Mutating an antibody Fv against a Paenibacillus c-type cytochrome

Target, a c-type cytochrome from an unclassified Paenibacillus (possibly one domain of it): MKAALKTASAALLLALLAGCGSGGERGATAIEGPEQAVKLYKQSCISCHGTDLKGRMGPDTDLHDVGARLSEPEIQRQIEQGGDSMPAFGERLTADEIRVLSSWLSGLGKSE

Starting antibody Fv: VH: QVQLQQSGTELKKPGASVKISCKATGYSITDHFMEWIKQRPGHGLEWIGEIYAEFDVTNYNENFKGKATFTANTSSNTVYMQLSSLTSEDSAVYYCAREGGRNYFDYWGQGTLVTVSA VL: DIVMTQSQKFMSTSVGDRVSVTCKASQNISSYLAWYQEKPGQSPKTLIYSASTRFSGVPDRFTGSASGTDFTLTITNVQSEDLAEYFCQQGYSFPLTFGGGTKLEIK

Modelled complex:
Amino acid sequence: MKAALKTASAALLLALLAGCGSGGERGATAIEGPEQAVKLYKQSCISCHGTDLKGRMGPDTDLHDVGARLSEPEIQRQIEQGGDSMPAFGERLTADEIRVLSSWLSGLGKSE
Amino acid sequence: QVQLQQSGTELKKPGASVKISCKATGYSITDHFMEWIKQRPGHGLEWIGEIYAEFDVTNYNENFKGKATFTANTSSNTVYMQLSSLTSEDSAVYYCAREGGRNYFDYWGQGTLVTVSA
Amino acid sequence: DIVMTQSQKFMSTSVGDRVSVTCKASQNISSYLAWYQEKPGQSPKTLIYSASTRFSGVPDRFTGSASGTDFTLTITNVQSEDLAEYFCQQGYSFPLTFGGGTKLEIK
């Protein structure tokens, strides 16, 4: 119940819960990022990459630290062109939408 | 505390439809996929499919396309599965379950028994 | 589709024993394997995910392990409340699939 309410108090509680929680049980938070990037992710990417960015189709779909492994241009190319099991999005998303996604994703795993 | 509360037992005639609800408490259904599982004696457990409620993103087991339809109401934190054109083969217990990341199910509803008989 | 095979449909054991429930995948599924417990009259409960990680609240006597495509749920110091059916499930690819189940009886 209270986890569904997005209040200032809930944001403070989420900060206090940033410690070692069990994955997938509770204490999970909403995807954080620029509003447009998160919306695009939820609409187009979430089926394969998950609500936690940790992947749903084997290890290669794990994005939680993708910015530590790939540069922003490499992420952009992957989204545009796809890969063996990932569809190409170059005709399904605009160039600006792909840049919004790749900019956000390139930051994941870098501040750590 | 995460809980999934399903609607009650259904007794139906062949050819009818049924809609099963799964109300979540303790989290928002916009934060996880919701899964549906069929359990029939002699056939074990079958994954029916899933929905991501915020944008109605669905994924159906091919065996249940045309049989099952998922919908959601984010205002009531509730997911639904409708089964159409019921036959005796649809007699089963149906579970909703929350996807816990990497395609495992962390919390399960209590189950809904559907019995289809002439 | 990935077929998950639990070759033992029934197993019988005694309180205090050690028992192993096995599950074989028809192809490599990495560590994307979960174990569930369904006690009589109850819905399934999650025991293990990612092949070897215990879900919250699951006793230490339940452990998961893997060797290639062979997965094992080991129960040590079996208790009377462990009377249940145990299912494996792969999460590597869609459609998600379950093993056929193993019913554990306690003498």

The site combines helical residues (K39, K42, Q43, I46, S47, C48, P59) with loop residues (E25 to A28, T51, D52, K54 to G58). Target residues carry no prefix; H: and L: mark the antibody's heavy and light chains, each numbered sequentially. All structures and binding effects here come from prediction, not laboratory measurement. Each step is compared with the baseline, the best design so far.

Step 1 changes Y to S at position H:52 and Y to W at H:104. Predicted affinity falls sharply. H:Y52, in CDR-H2, packs against K42, I46 and T51, while H:Y104 only grazes E25. The variant cannot be placed reliably, perhaps because serine is too small to cover the tyrosine's patch.

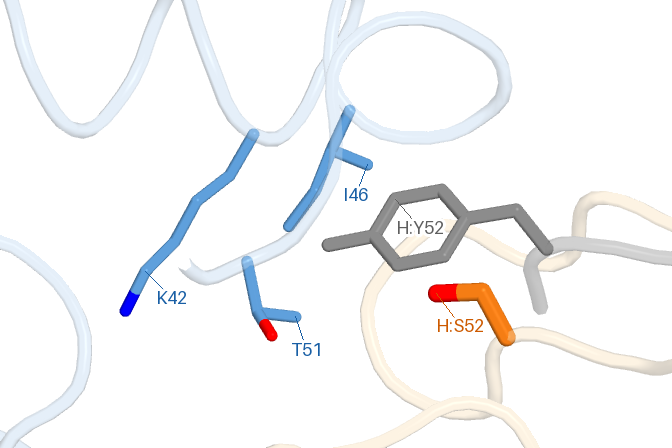
Y to S at H:52 beside K42, I46 and T51, with the old side chain gray, the new one orange and target residues blue. These views use one predicted model apiece and draw its polar contacts as dashes; the text follows the consensus of the predictions, so the two can differ.

Step 2 changes F to R at H:33 and R to N at H:98. On this prediction, binding would be much weaker. H:F33, in CDR-H1, lies against I46, S47, T51 and R56; H:R98 merely brushes E25 and R26. No dependable pose emerges, but trading a ring for a positive charge beside R56 is plausibly costly.

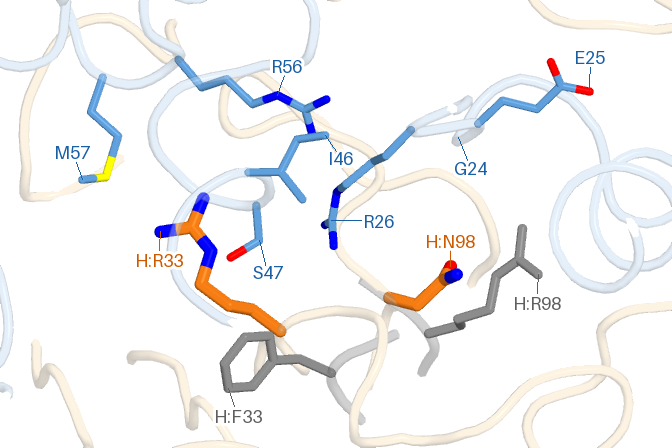
F to R at H:33 and R to N at H:98, with target residues including E25, R26, I46 and R56.

Step 3 changes Y to H at H:52 and E to W at H:54. The modelled variant looks like a far worse binder. Its position is uncertain, but histidine offers less packing surface than tyrosine, and tryptophan cannot keep the salt bridge from H:E54 to K42.

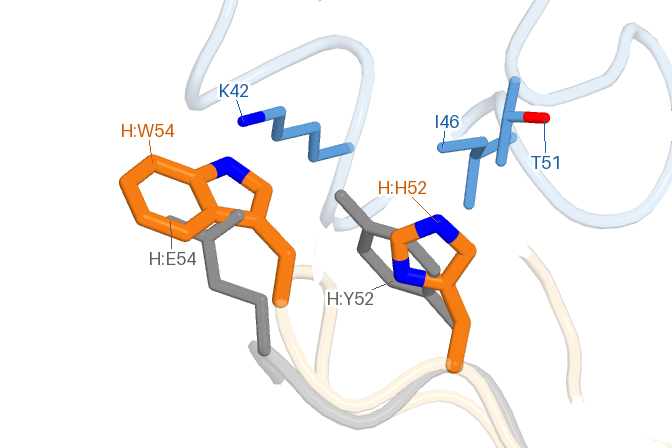
Y to H at H:52 and E to W at H:54, laid onto the baseline pose near K42, I46 and T51.

Step 4 changes Y to R at H:52 and G to D at L:91. The expected effect is much weaker binding. L:G91, in CDR-L3, hardly reaches R56. With no trustworthy pose, we can only infer that a flexible, positive arginine is a poor substitute for a ring beside K42.

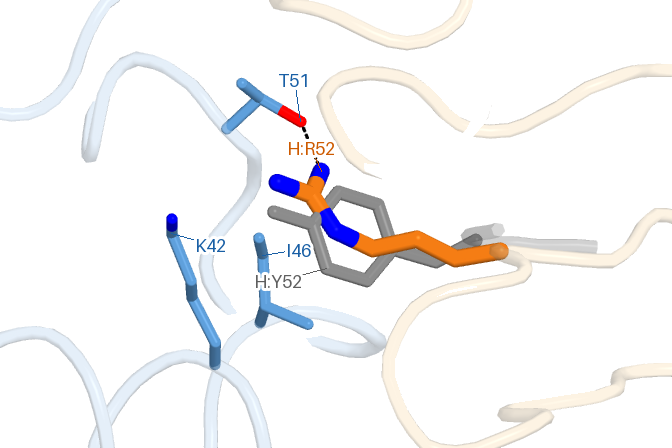
Y to R at H:52 beside K42, I46 and T51.

Step 5 changes F to D at H:33 and E to P at H:99. The prediction is a large loss of binding, with no settled pose. The pair removes both the phenyl ring and the salt bridge from H:E99, in CDR-H3, to R56. Either could account for the loss.

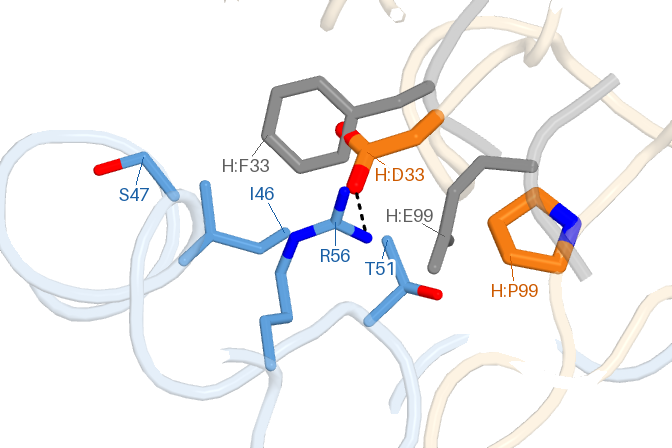
F to D at H:33 and E to P at H:99, with I46, S47, T51 and R56.

Step 6 changes F to I at H:33 and F to W at H:55. Applied to the baseline, the pair is predicted to disfavor binding strongly. H:F55, in CDR-H2, rests on K39, K42 and Q43. Both replacements are hydrophobic, yet the complex is poorly defined, suggesting that shape matters too.

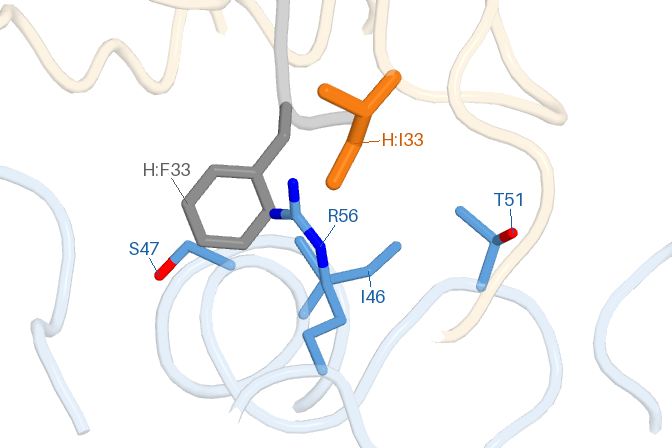
F to I at H:33 beside I46, S47, T51 and R56.

Step 7 changes F to R at H:33 and Y to W at H:52. Computed affinity drops steeply. Both original rings cover I46 and T51, and their replacements yield no reliable arrangement. Since arginine at H:33 also featured in step 2, tryptophan cannot be judged separately.

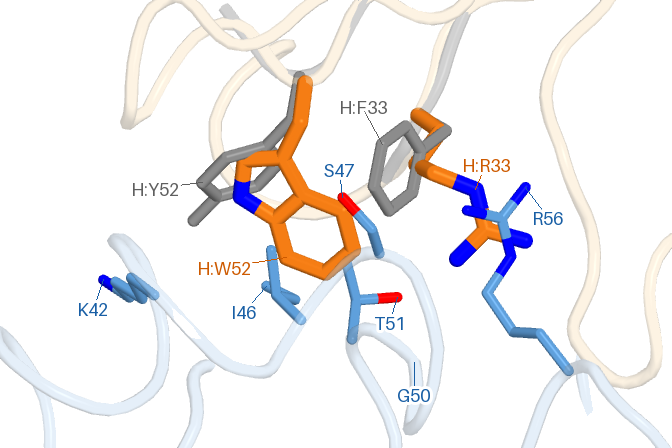
F to R at H:33 and Y to W at H:52, laid onto the baseline pose near K42, I46, T51 and R56.

Step 8 changes F to S at H:33 and G to N at H:101. This is predicted to make binding far weaker, and the binder's placement is unresolved. H:G101, in CDR-H3, only skims D52, so losing the broad packing of H:F33 is the likelier cause.

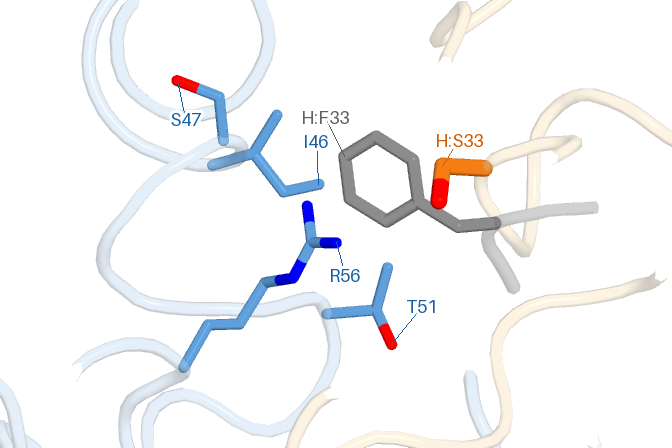
F to S at H:33 beside I46, S47, T51 and R56.

Step 9 changes Y to F at H:27 and N to E at H:103. The variant looks like a worse binder in the prediction. Neither residue at H:27 holds a target contact. H:N103, in CDR-H3, hydrogen bonds to the backbone and side chain of R56; glutamate keeps its packing but exchanges those bonds for a salt bridge. L:Y92 also gains a backbone hydrogen bond with G58. R56 already pairs with H:E35, H:E50 and H:E99, so another acid may be worth less than the amide's bonds.

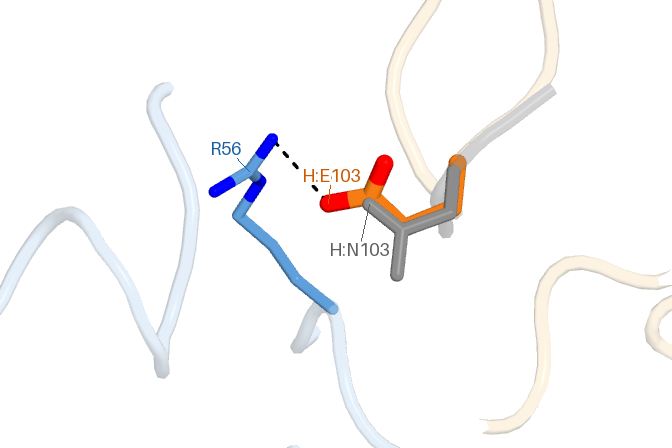
N to E at H:103 beside R56.

Step 10 changes Y to P at H:104 and Y to F at L:32. The expected result is weaker binding. H:104 loses its faint touch on E25, and the L:32 ring, in CDR-L1, moves from G58 and P59 to R56 and G58. As the binder shifts, L:S30 meets P59, but H:N103 loses its hydrogen bonds to R56. Proline may be distorting its neighbor's loop.

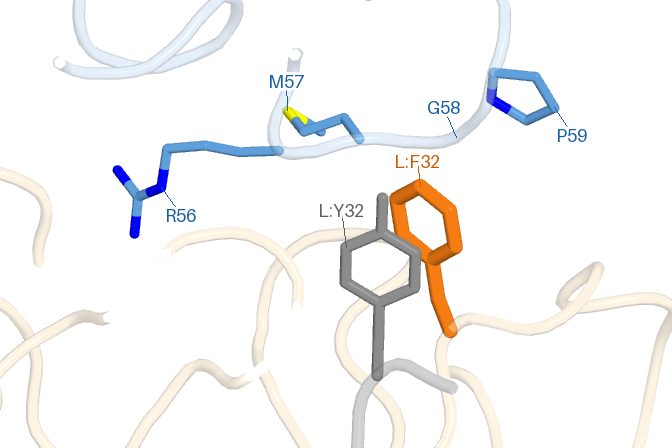
Y to F at L:32 beside R56, M57, G58 and P59.

Step 11 changes E to D at H:54 and F to L at H:55. The predicted verdict is reduced binding. Aspartate keeps the K42 salt bridge but not the packing, and leucine covers K42 and Q43 without reaching K39. Both mutations appear to give up contact with the helix and add nothing.

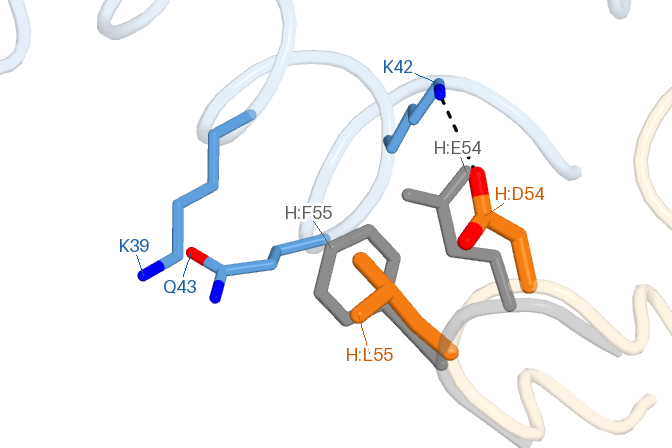
E to D at H:54 and F to L at H:55, with K39, K42 and Q43.

Step 12 changes F to N at H:55 and G to D at H:100. On this baseline, the pair is computed to disfavor binding. Asparagine replaces packing along the helix with a hydrogen bond to the K42 backbone, and the binder moves. H:D100 brings a new acid just within reach of the acidic D52, which may also hurt.

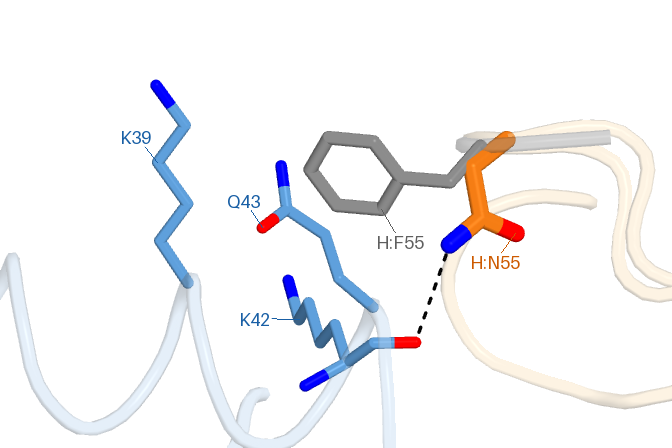
F to N at H:55 beside K39, K42 and Q43.

Step 13 changes F to S at H:33 and F to T at L:55. Predicted affinity decreases greatly. L:F55, in CDR-L2, packs against E25, so both mutations remove a contacting ring. No credible pose is found, as with every H:33 replacement so far.

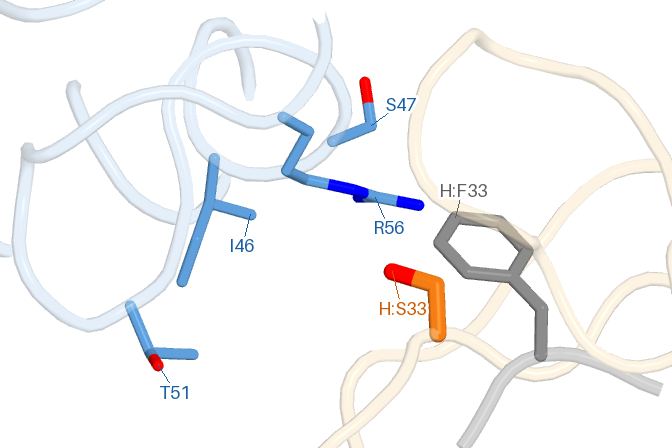
F to S at H:33 beside I46, S47, T51 and R56.

Step 14 changes E to D at H:50 and G to Q at H:101. On this prediction, binding would be stronger. The shorter acid, in CDR-H2, retains the R56 salt bridge, and glutamine, like glycine, only grazes D52. These contacts do not explain the gain. Both mutations enter the baseline.

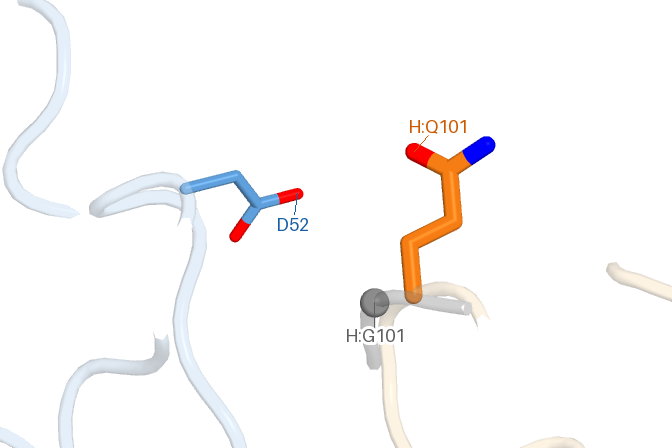
G to Q at H:101 beside D52.

Step 15 changes D to S at H:31 and F to W at L:94. The modelled variant looks like a better binder. H:31, in CDR-H1, goes from brushing T29 and T51 to brushing only T51. In CDR-L3, L:F94 packs on R56 and M57, whereas tryptophan spans S47 and M57, and H:N59 gains a hydrogen bond to S47. The larger ring may help link helix and loop, though its contribution is not isolated. Both mutations are kept.

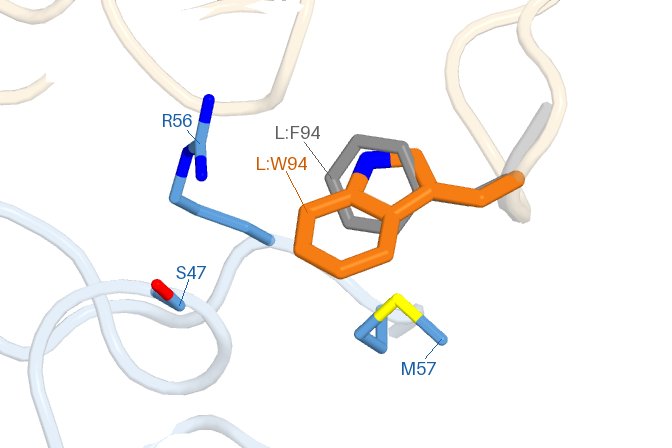
F to W at L:94 near S47, R56 and M57, with the old binder laid onto the new pose.

Step 16 changes N to D at H:59 and D to S at H:106. Binding is expected to get weaker. H:106 has no lasting target contact either way. H:D59, in CDR-H2, keeps the S47 hydrogen bond and adds a salt bridge to R56, which H:N103 now packs against. However, the binder shifts, losing L:W94 packing on S47, H:Q101 packing on D52 and the H:R102 salt bridge to D52. Those losses probably outweigh the gains, and the baseline stands.

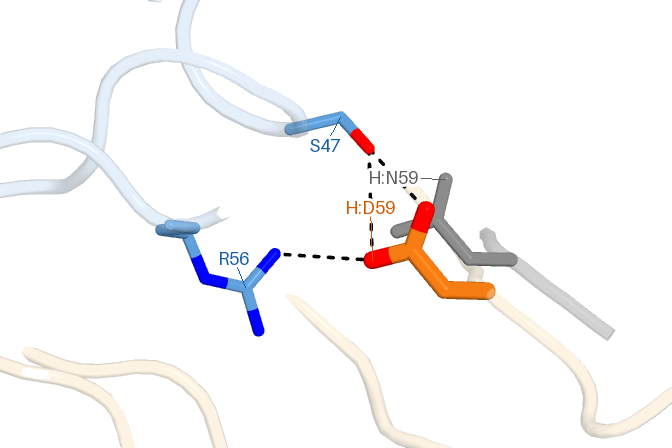
N to D at H:59 beside S47 and R56.

Step 17 changes D to L at H:106 and F to L at L:55. The prediction is reduced binding. In this baseline neither position steadily touches the target, before or after mutation, yet the pose moves. H:E99 gains a hydrogen bond to T51 and H:N103 packs on R56, while H:Q101 and H:R102 again lose their hold on D52. Steps 16 and 17 both remove H:D106, hinting that it supports CDR-H3 indirectly.

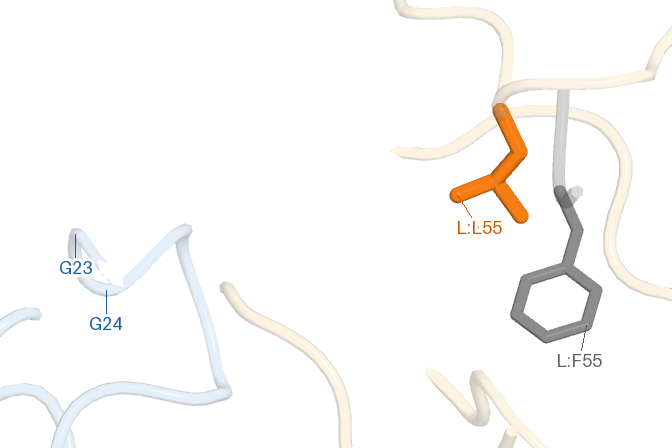
F to L at L:55, with G23 and G24.

Step 18 changes F to E at H:55 and Y to Q at L:32. Applied to the baseline, the pair is predicted to favor binding. Glutamate still packs along K42 and Q43, and adds a salt bridge to K39 and a hydrogen bond to Q43. Unlike leucine or asparagine, it offers both reach and a complementary charge. Glutamine swaps packing on G58 and P59 for hydrogen bonds to the R56 and G58 backbone, which phenylalanine could not make. H:N103 gains packing on R56, and L:Y92 gains packing on M57 but loses its backbone bond with G58. Either mutation may drive the gain; both are kept.

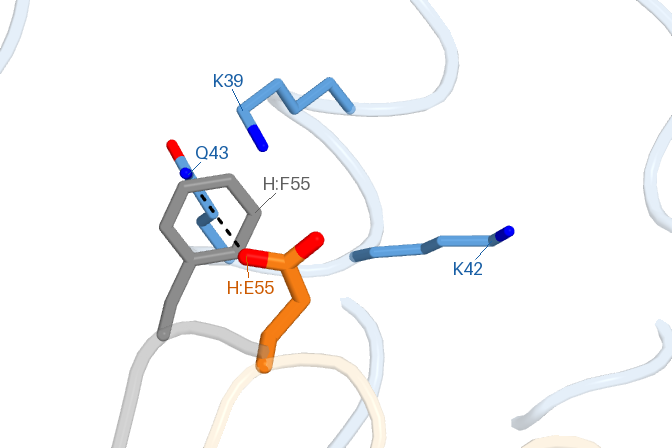
F to E at H:55 beside K39, K42 and Q43.

This variant is the best overall, with a confidently modelled interface and far better predicted binding than the start. It carries H:S31, H:D50, H:E55, H:Q101, L:Q32 and L:W94.

Final design: VH: QVQLQQSGTELKKPGASVKISCKATGYSITSHFMEWIKQRPGHGLEWIGDIYAEEDVTNYNENFKGKATFTANTSSNTVYMQLSSLTSEDSAVYYCAREGQRNYFDYWGQGTLVTVSA VL: DIVMTQSQKFMSTSVGDRVSVTCKASQNISSQLAWYQEKPGQSPKTLIYSASTRFSGVPDRFTGSASGTDFTLTITNVQSEDLAEYFCQQGYSWPLTFGGGTKLEIK

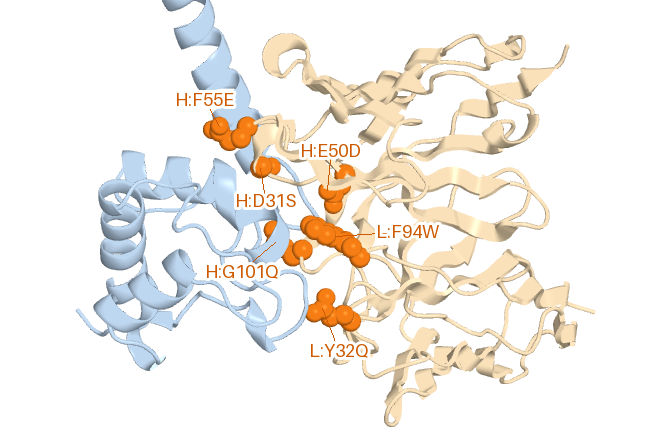
The final complex, target pale blue and binder pale orange, with mutated side chains as orange spheres.

What do the predictions favor against this target? They keep H:F33 and H:Y52 as aromatic cover over I46 and T51; every variant replacing either fares far worse, although each carries a second mutation. Around R56 they favor acids at H:35, H:50 and H:99, with a neutral amide at H:103. The helix lysines suit long acids, H:E54 for K42 and H:E55 for K39. D52 suits the positive H:R102, alongside H:Q101, which finally also hydrogen bonds to T51. S47 and M57 accommodate the large ring of L:W94, with H:N59 bonding to S47, and the R56 to G58 backbone suits a hydrogen-bond donor such as L:Q32.

The predictions discourage further acids at H:59 or H:103, proline within CDR-H3, shorter side chains at H:54 and H:55, and removal of H:D106. Because the mutations come in pairs, these preferences remain inferences about individual positions.